# Reshaping a nanobody against a Knr4/Smi1-like protein

The surface this nanobody covers, on a Knr4/Smi1-like domain-containing protein, combines a histidine-bearing helix with loops carrying charged side chains, glycines and a tryptophan.

Target: MTVDLTLMFERLEHWLAAHAPRIHAELEAGASDADLDALEVATGHRLPAAYRALYGRHLYWGRTFPLDHVPLGHVLHEWLVWQQLEAEFQETQGHTSHPAGAITPQYINLGWIPFLKDWGGNSVGIDLAPGPGGVSGQVITFGRDERDKYVLASSLEDFLQEYLRRLEAGRVTSSLSGDPPGQAEHLALHDASGEPVDTYRTLADLFPGFGASPRR

Starting nanobody: EVQLVESGGGLVQPGGSLRLSCAASGRTFSIDIMAWYRQAPGKGRELVAGITYSRRTKYADSVKGRFTISRDNAKNTLYLQMNSLRPEDTAVYYCAANEVGGFFGDVDSEDFYDYWGQGTLVTVSS

This is the structural model for those sequences.
């Protein structure tokens, strides 16, 4: 079955307009194919169709997702920073993959292309250089503090479909946050008990990768 | 390779309002966090307010409720709406920005910011 990405984005935008209008108002215009081609050239990776479609719809989705969306111009710059650091800071000790073998267990992998981030150096992205037990284009956690890495979905399409399903089922709390309070909308997904969760570490409990809970 | 230019400063009576702007030009796609700093005569430079690309904000205690930071990412412009101005708000106001990937350091520290504007003077006097 082919995922209809246009319909999925329309549903997501409709949900935002109804339930998170401040986030909806901050959506930006889509990136050009030329901008996406330039990212492919610079990184040496072909981007999956869903990744291109995500950024082609809006180059910046703001706080639409469980973490902040990485604007397209920031993706390349962050990748170049990691490229510069690889020679000095690459390590494998203490890095794990969940499930085992799916993600190459290392600190830096230039095949990891982010689309979500926290503000502490941690990301969710597509994995274009998986381990032997993984799938190219799988959605994973990685970054500065992410020593135990998790597959969240087998593809970006699967990740987005599951996220939208949770939003449409009401498994989310929308709140106003900021300093001063009330400046920005924040979306927090619910766990199994109905409690809002909002850290990169808890996403693995909500998005169980290849259909199995990655329990630590 | 990023230039920041402030405008909107001037003379205002206590209780008045001003709106500062900071236009960014050059390699602006790499800008992440932007901030307003100020320096009163004879004092060090202090953070007034900061804002991330996703518009998360932080304010100094002395300006909370009176000042509002905002940004227009499409125009690469930073704003500071200053209301209920007081004589102690008199200072040169500076726009500052850091590049993406600069997650080391403290956003309250001047060393966190890679680029600075020339400043715009705000004078609050009766």
């Amino acid at each position: 079955m082919t995922v209809d990405l246009t319909l999925m984005f329309e549903r997501l935008e409709h949900w935002l307009a109804a339930h998170a209008p401040r986030i909806h108002a901050e959506l930006e215009a889509g990136a050009s194919d030329a901008d996406l081609d330039a990212l492919e050239v610079a990184t040496g990776h072909r981007l999956p169709a869903a990744y291109r479609a995500l950024y082609g719809r809006h180059l910046y989705w703001g706080r639409t997702f469980p973490l902040d969306h990485v604007p397209l111009g920031h993706v390349l710059h962050e990748w170049l920073v990691w490229q510069q650091l690889e020679a000095e800071f690459q390590e494998t000790q203490g890095h794990t993959s969940h499930p085992a073998g799916a993600i190459t267990p290392q600190y830096i992998n230039l095949g990891w292309i982010p689309f979500l981030k926290d503000w502490g150096g941690n990301s969710v992205g597509i994995d274009l250089a998986p381990g032997p037990g993984g799938v190219s284009g799988q959605v994973i956690t990685f970054g500065r503090d992410e020593r135990d890495k998790y597959v969240l979905a087998s593809s970006l399409e699967d990740f987005l479909q599951e996220y939208l399903r949770r939003l449409e089922a009401g498994r989310v709390t929308s709140s106003l946050s900021g300093d001063p309070p009330g400046q920005a909308e924040h979306l927090a997904l619910h766990d199994a008990s109905g409690e809002p969760v909002d850290t990169y570490r808890t996403l693995a409990d909500l998005f169980p990768g290849f259909g199995a809970s990655p329990r630590r | 390779e990023v230039q920041l230019v402030e405008s909107g400063g001037g003379l205002v009576q206590p209780g008045g309002s001003l709106r500062l702007s900071c236009a960014a030009s050059g390699r602006t796609f790499s800008i992440d966090i932007m901030a307003w700093y100020r320096q009163a005569p004879g004092k060090g430079r202090e953070l007034v307010a900061g804002i991330t690309y996703s518009r998360r904000t932080k304010y100094a205690d002395s300006v909370k409720g009176r000042f509002t930071i905002s940004r227009d990412n499409a125009k690469n412009t930073l704003y500071l709406q200053m209301n209920s101005l007081r004589p102690e708000d008199t200072a040169v106001y500076y726009c500052a920005a850091n590049e993406v990937g600069g997650f080391f350091g403290d956003v309250d520290s001047e060393d966190f910011y890679d680029y600075w504007g020339q400043g715009t003077l705000v004078t609050v006097s009766s």

All structures and binding changes here come from a model's assessment of each interface, not from measurements. Numbering is sequential along each chain, and residues belong to the nanobody unless marked as the target's.

## Step 1: Phe29Ser/Phe103Tyr

Phe29 in CDR1 rests on target Gly73, and Phe103 in CDR3 on target Arg144. How does this pair of mutations affect recognition?

Prediction: Recognition improves, making this the current lead. Ser29 only grazes the helix, while Tyr103 adds target Gly120 and Gly121, and Tyr59 gains a hydrogen bond. Either mutation could be responsible.

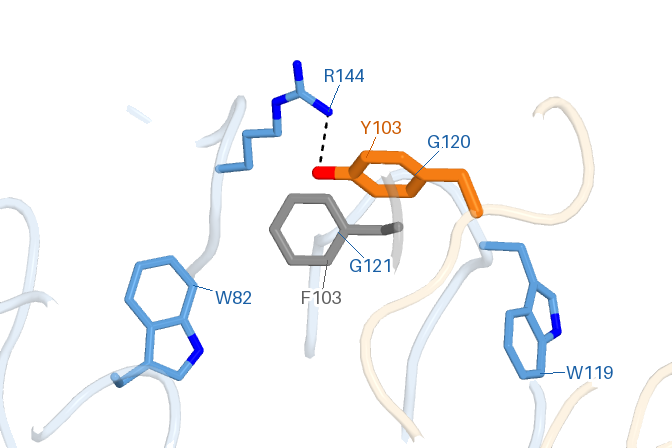
Phe103Tyr near target Gly120, Gly121 and Arg144, with the old side chain gray, the new orange and target residues blue. These views use one predicted model apiece and draw its polar contacts as dashes; the discussion ignores those that don't recur across predictions.

## Step 2: Asp32Thr/Tyr53Arg

Asp32 forms a salt bridge with target Lys117. Tyr53 in CDR2 hydrogen-bonds to target Glu28 and nestles against target Tyr60, Pro71 and His74. Better binder, worse or equivalent?

Prediction: Far worse, with no reliable placement. Losing both a charge pair and a fitted ring may explain it.

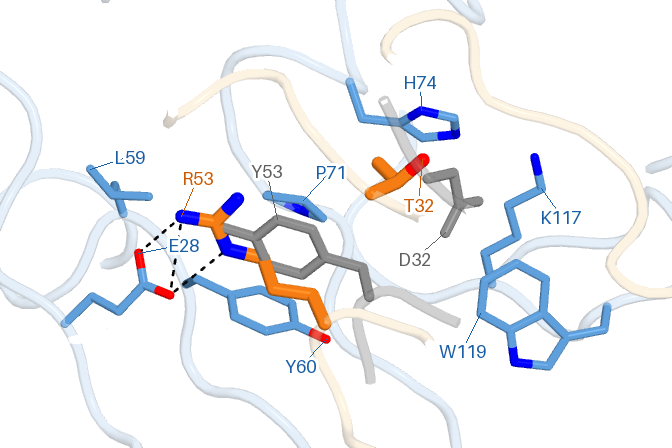
Asp32Thr/Tyr53Arg near target Glu28, Tyr60 and Lys117.

## Step 3: Ser54Lys/Tyr59Asn

In CDR2, Ser54 hydrogen-bonds to target Arg63 and Asp68, and Tyr59 to target Asp179's backbone. Does this variant gain binding?

Prediction: No, it loses heavily, and its position becomes uncertain. Lysine may be too long for serine's niche, despite the nearby negative charge.

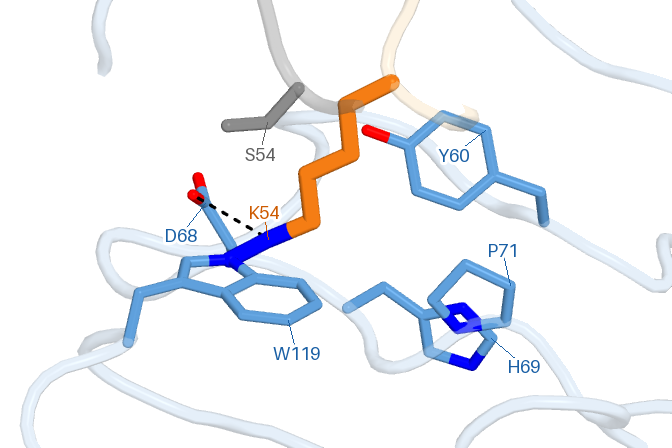
Ser54Lys near target Tyr60 and Asp68.

## Step 4: Tyr59Asn/Val100Asn

Tyr59 contacts target Asp179, while Val100 in CDR3 sits against target His74, His77 and Glu78. Are two asparagines affinity-enhancing, reducing or neutral?

Prediction: Affinity-reducing. Asn59 hydrogen-bonds to target Asp179, and Asn100 adds bonds to target His74 and Lys117. These may not repay the cost of stripping water from the amides.

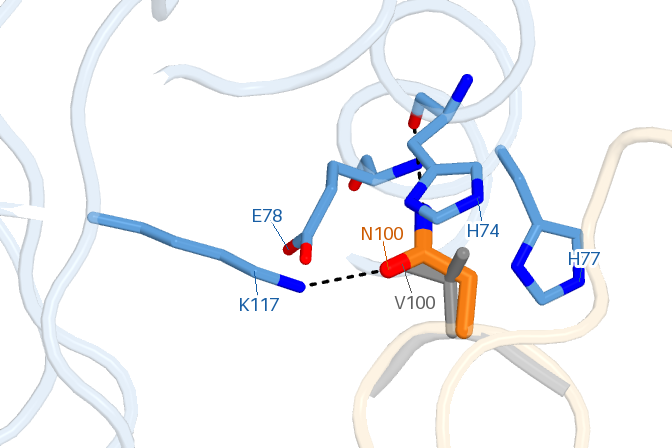
Val100Asn near target His74 and Lys117.

## Step 5: Thr52Ser/Gly102Ala/Tyr103Phe/Phe104Met

Thr52 and Phe104 touch target Trp119, Gly102 has no regular partner, and Tyr103 meets target Gly120, Gly121 and Arg144. What are these mutations likely to do to binding?

Prediction: Likely enhance it, and this becomes the current lead. Ala102 reaches target Val81 and Trp82, Phe103 meets target Trp82, Leu85 and Arg144, and Ser52 and Met104 retain target Trp119. Added hydrophobic contact may help, though no mutation is isolated.

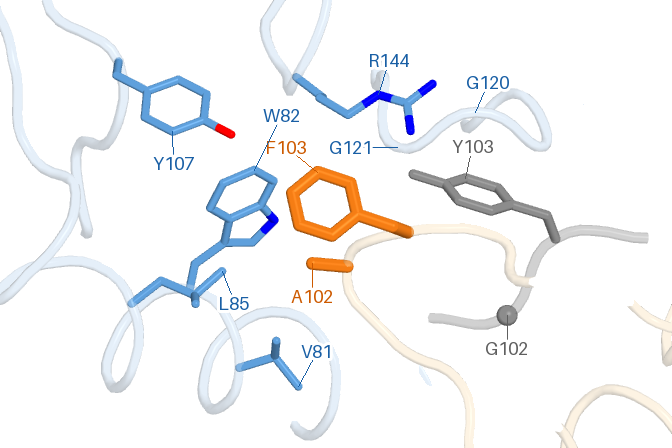
Gly102Ala/Tyr103Phe near target Val81, Trp82 and Leu85, with the old binder overlaid on the new pose.

## Step 6: Arg56Thr/Val100Thr

Arg56 in CDR2 pairs with target Asp68 but lies near the similarly charged target Arg63. Val100 rests on the helix. With only these mutations, would binding stay the same?

Prediction: No, it would decrease. Thr56 hydrogen-bonds to target Arg63, and Thr100 to target Glu78 and Lys117. However, Ala102 and Met104 lose their contacts with target tryptophans, perhaps outweighing those bonds.

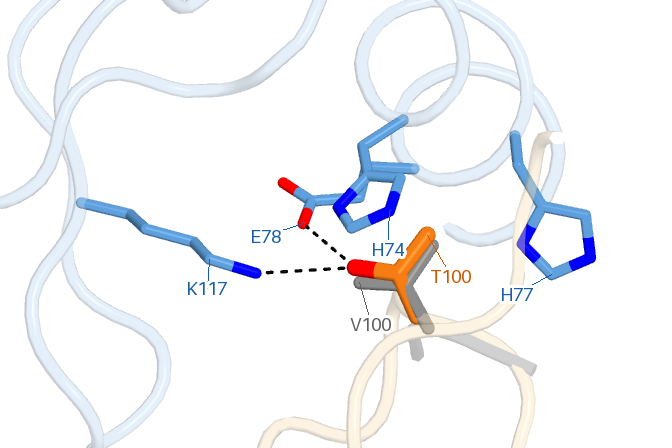
Val100Thr near target Glu78 and Lys117.

## Step 7: Asp32Leu/Tyr53Gly/Tyr59Trp/Ala102Phe

Asp32 and Tyr53 share target His74, Tyr59 touches target Asp179 and Pro180, and Ala102 meets target Val81 and Trp82. What happens to recognition?

Prediction: It suffers badly, leaving no convincing arrangement. Removing Tyr53's ring is a plausible cause, but three larger side chains could also crowd the interface.

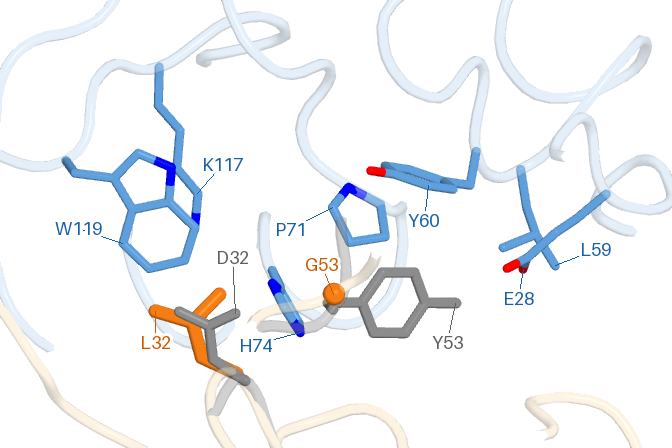
Asp32Leu/Tyr53Gly near target Tyr60 and His74, overlaid on the earlier pose.

## Step 8: Val100Leu/Phe103Trp

Val100 lies against the helix, and Phe103 against target Trp82, Leu85 and Arg144. Is a binder with both enlarged better, worse or equivalent?

Prediction: Much worse, with no dependable docking. Both positions remain hydrophobic, suggesting a problem of size or shape.

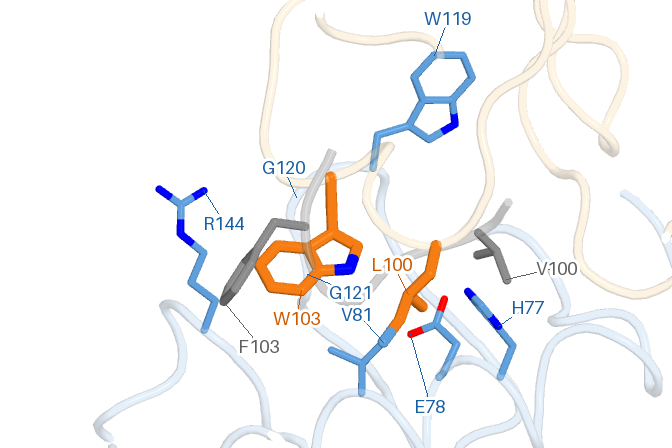
Val100Leu/Phe103Trp near target His77, Glu78 and Arg144.

## Step 9: Asp32Tyr/Phe103Leu/Met104Ile

Asp32 and Met104 both contact target Trp119, while Phe103 leans on target Trp82, Leu85 and Arg144. Is this a gain-of-binding variant?

Prediction: No, binding falls sharply and the complex is unresolved. Bulk at 32, the missing ring at 103 or branching at 104 could each contribute.

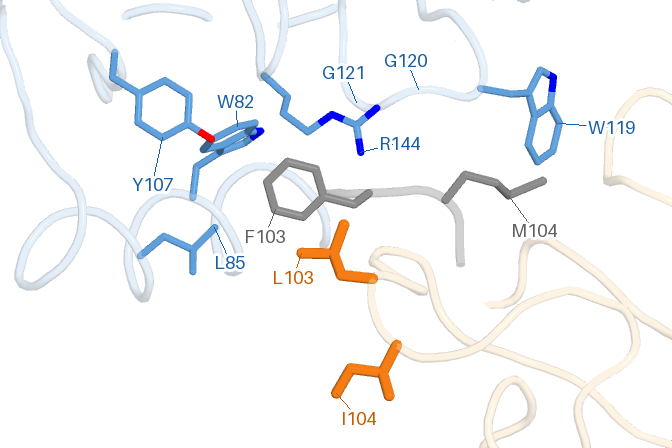
Phe103Leu/Met104Ile near target Trp119 and Arg144, overlaid on the earlier pose.

## Step 10: Ile33Arg/Ser54Thr

Ile33 in CDR1 makes no consistent target contact, whereas Ser54 bonds to target Arg63 and Asp68. Do these mutations enhance, reduce or preserve affinity?

Prediction: They greatly reduce it, and no trustworthy pose emerges. Arginine might disturb the nanobody's own packing, or threonine's extra methyl might not fit.

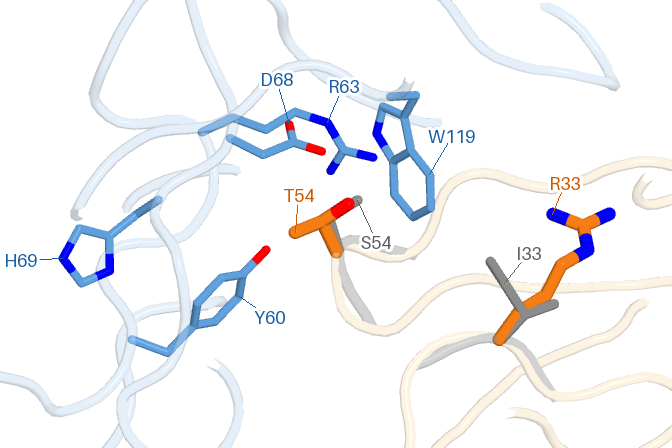
Ile33Arg/Ser54Thr near target Arg63 and Asp68, overlaid on the earlier pose.

## Step 11: Tyr59Asn/Gly101His

Tyr59 covers target Asp179 and Pro180, and Gly101 brushes target Glu78 and Val81. What is this pair likely to do to binding?

Prediction: Likely diminish it. Neither replacement holds a target contact, so tyrosine's packing seems to be lost without compensation.

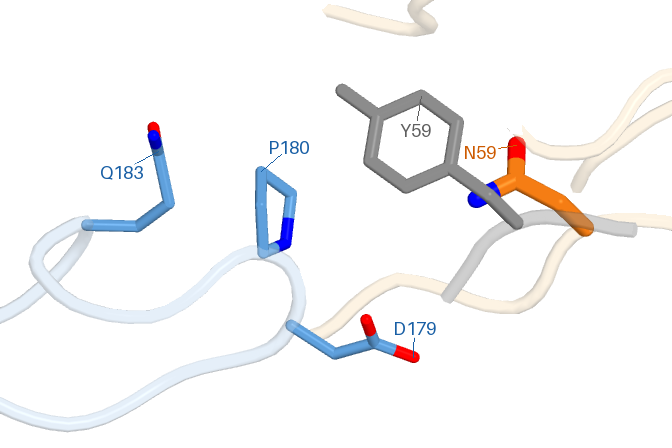
Tyr59Asn near target Asp179 and Pro180.

## Step 12: Arg56Trp/Val100Trp/Gly101His

Arg56 pairs with target Asp68, while Val100 and Gly101 face the helix. Would binding stay unchanged with rings at all three?

Prediction: No, it would drop steeply. Trp100 still engages the helix, but Trp56 only skims target Arg63, His101 finds no partner, and Glu99 loses its hydrogen bond to target His77. The added bulk may distort CDR3.

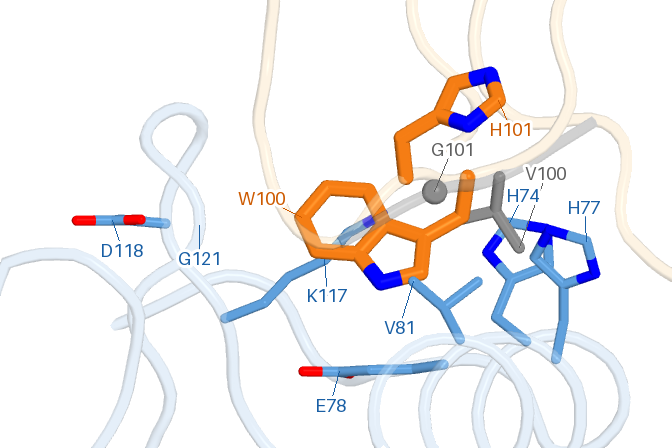
Val100Trp/Gly101His near target His77, Glu78 and Lys117.

## Step 13: Arg56Val/Thr57Asn/Glu99Asp

Arg56 sits by target Asp68 and Arg63. Thr57 hydrogen-bonds to target Asp179's backbone, and Glu99 to target His77. How does recognition respond?

Prediction: It improves, giving a new current lead. Val56 and Asn57 make only glancing contact, and Asp99 touches target His77 without the bond. Meanwhile, Ala102 and Met104 gain backbone-to-backbone hydrogen bonds with target Gly121 and Trp119, respectively. That pairing may explain the gain. Relieving charge repulsion seems an incomplete explanation, since steps 6 and 12 also remove Arg56.

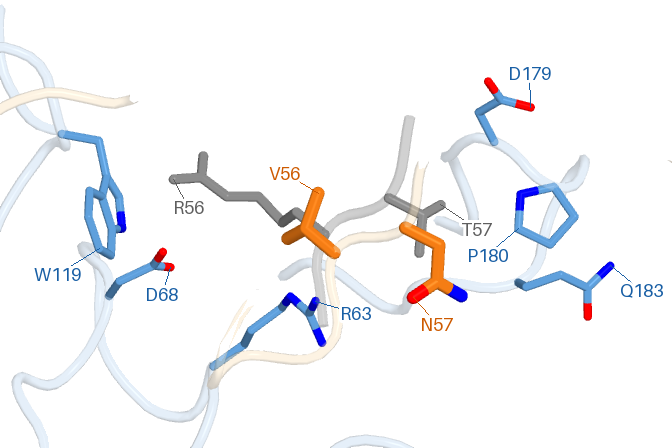
Arg56Val/Thr57Asn near target Arg63, Asp68 and Asp179.

## Step 14: Ser29Asn/Ile31Gln/Asp99Ser

Ser29 grazes the helix, Ile31's backbone bonds to target His74, and Asp99 touches target His77. Better, worse or equivalent?

Prediction: Far worse, with no credible placement. The contacts do not explain why, since glutamine could offer the same backbone bond.

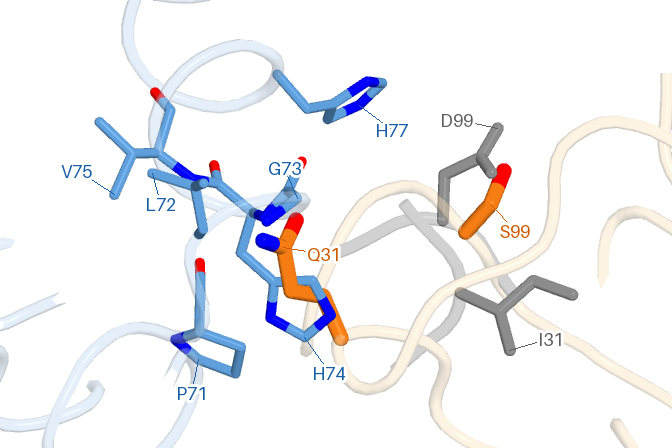
Ile31Gln/Asp99Ser near target His74 and His77, overlaid on the earlier pose.

## Step 15: Tyr53Glu/Met104Ile

Tyr53 bonds to target Glu28 amid several rings, and Met104 lies along target Trp119. Does this variant gain binding?

Prediction: No, it loses a great deal, and the pose is uncertain. Glutamate gives up aromatic packing and may repel target Glu28, though isoleucine could also contribute.

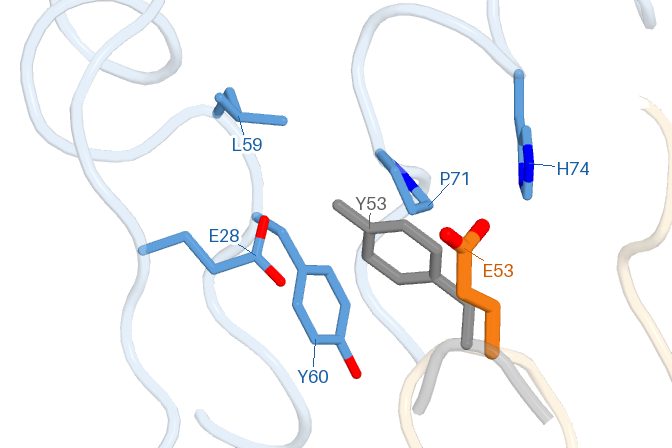
Tyr53Glu near target Glu28, Tyr60 and Pro71.

## What this target wants

The best design comes from step 13 and carries Phe29Ser/Thr52Ser/Arg56Val/Thr57Asn/Glu99Asp/Gly102Ala/Phe104Met. Its predicted binding is far better than the starting nanobody's, with moderate confidence in the interface.

Final nanobody: EVQLVESGGGLVQPGGSLRLSCAASGRTSSIDIMAWYRQAPGKGRELVAGISYSRVNKYADSVKGRFTISRDNAKNTLYLQMNSLRPEDTAVYYCAANDVGAFMGDVDSEDFYDYWGQGTLVTVSS

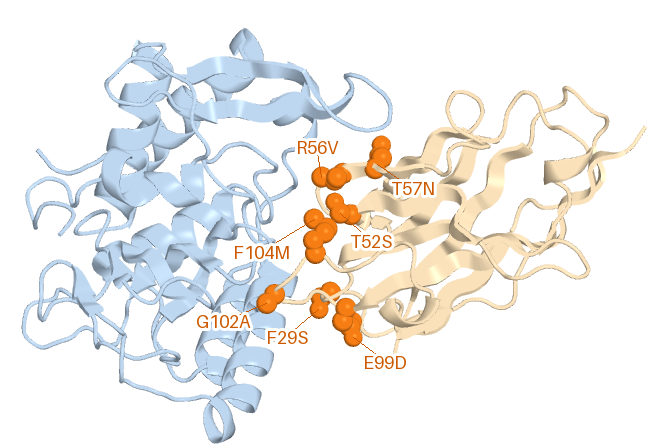
The final complex, with the target pale blue, the nanobody pale orange and mutated side chains as orange spheres.

Because every step combines mutations, individual preferences remain inferences. In CDR1 and CDR2, the predictions favor keeping Ile31 and Asp32 beside target His74, aromatic Tyr53 against target Glu28, Tyr60 and Pro71, small Ser54 beside target Arg63, and Tyr59 on target Pro180.

In CDR3, they favor compact, nonpolar Val100 on the helix, followed by small Gly101 and Ala102, a phenyl ring at 103 against target Arg144, and flexible Met104. This stretch pairs its backbone with target Trp119 and Gly121.

They disfavor replacing Tyr53, enlarging Ser54, putting isoleucine at 104, or making position 100 bulky or polar, even when that adds side-chain hydrogen bonds.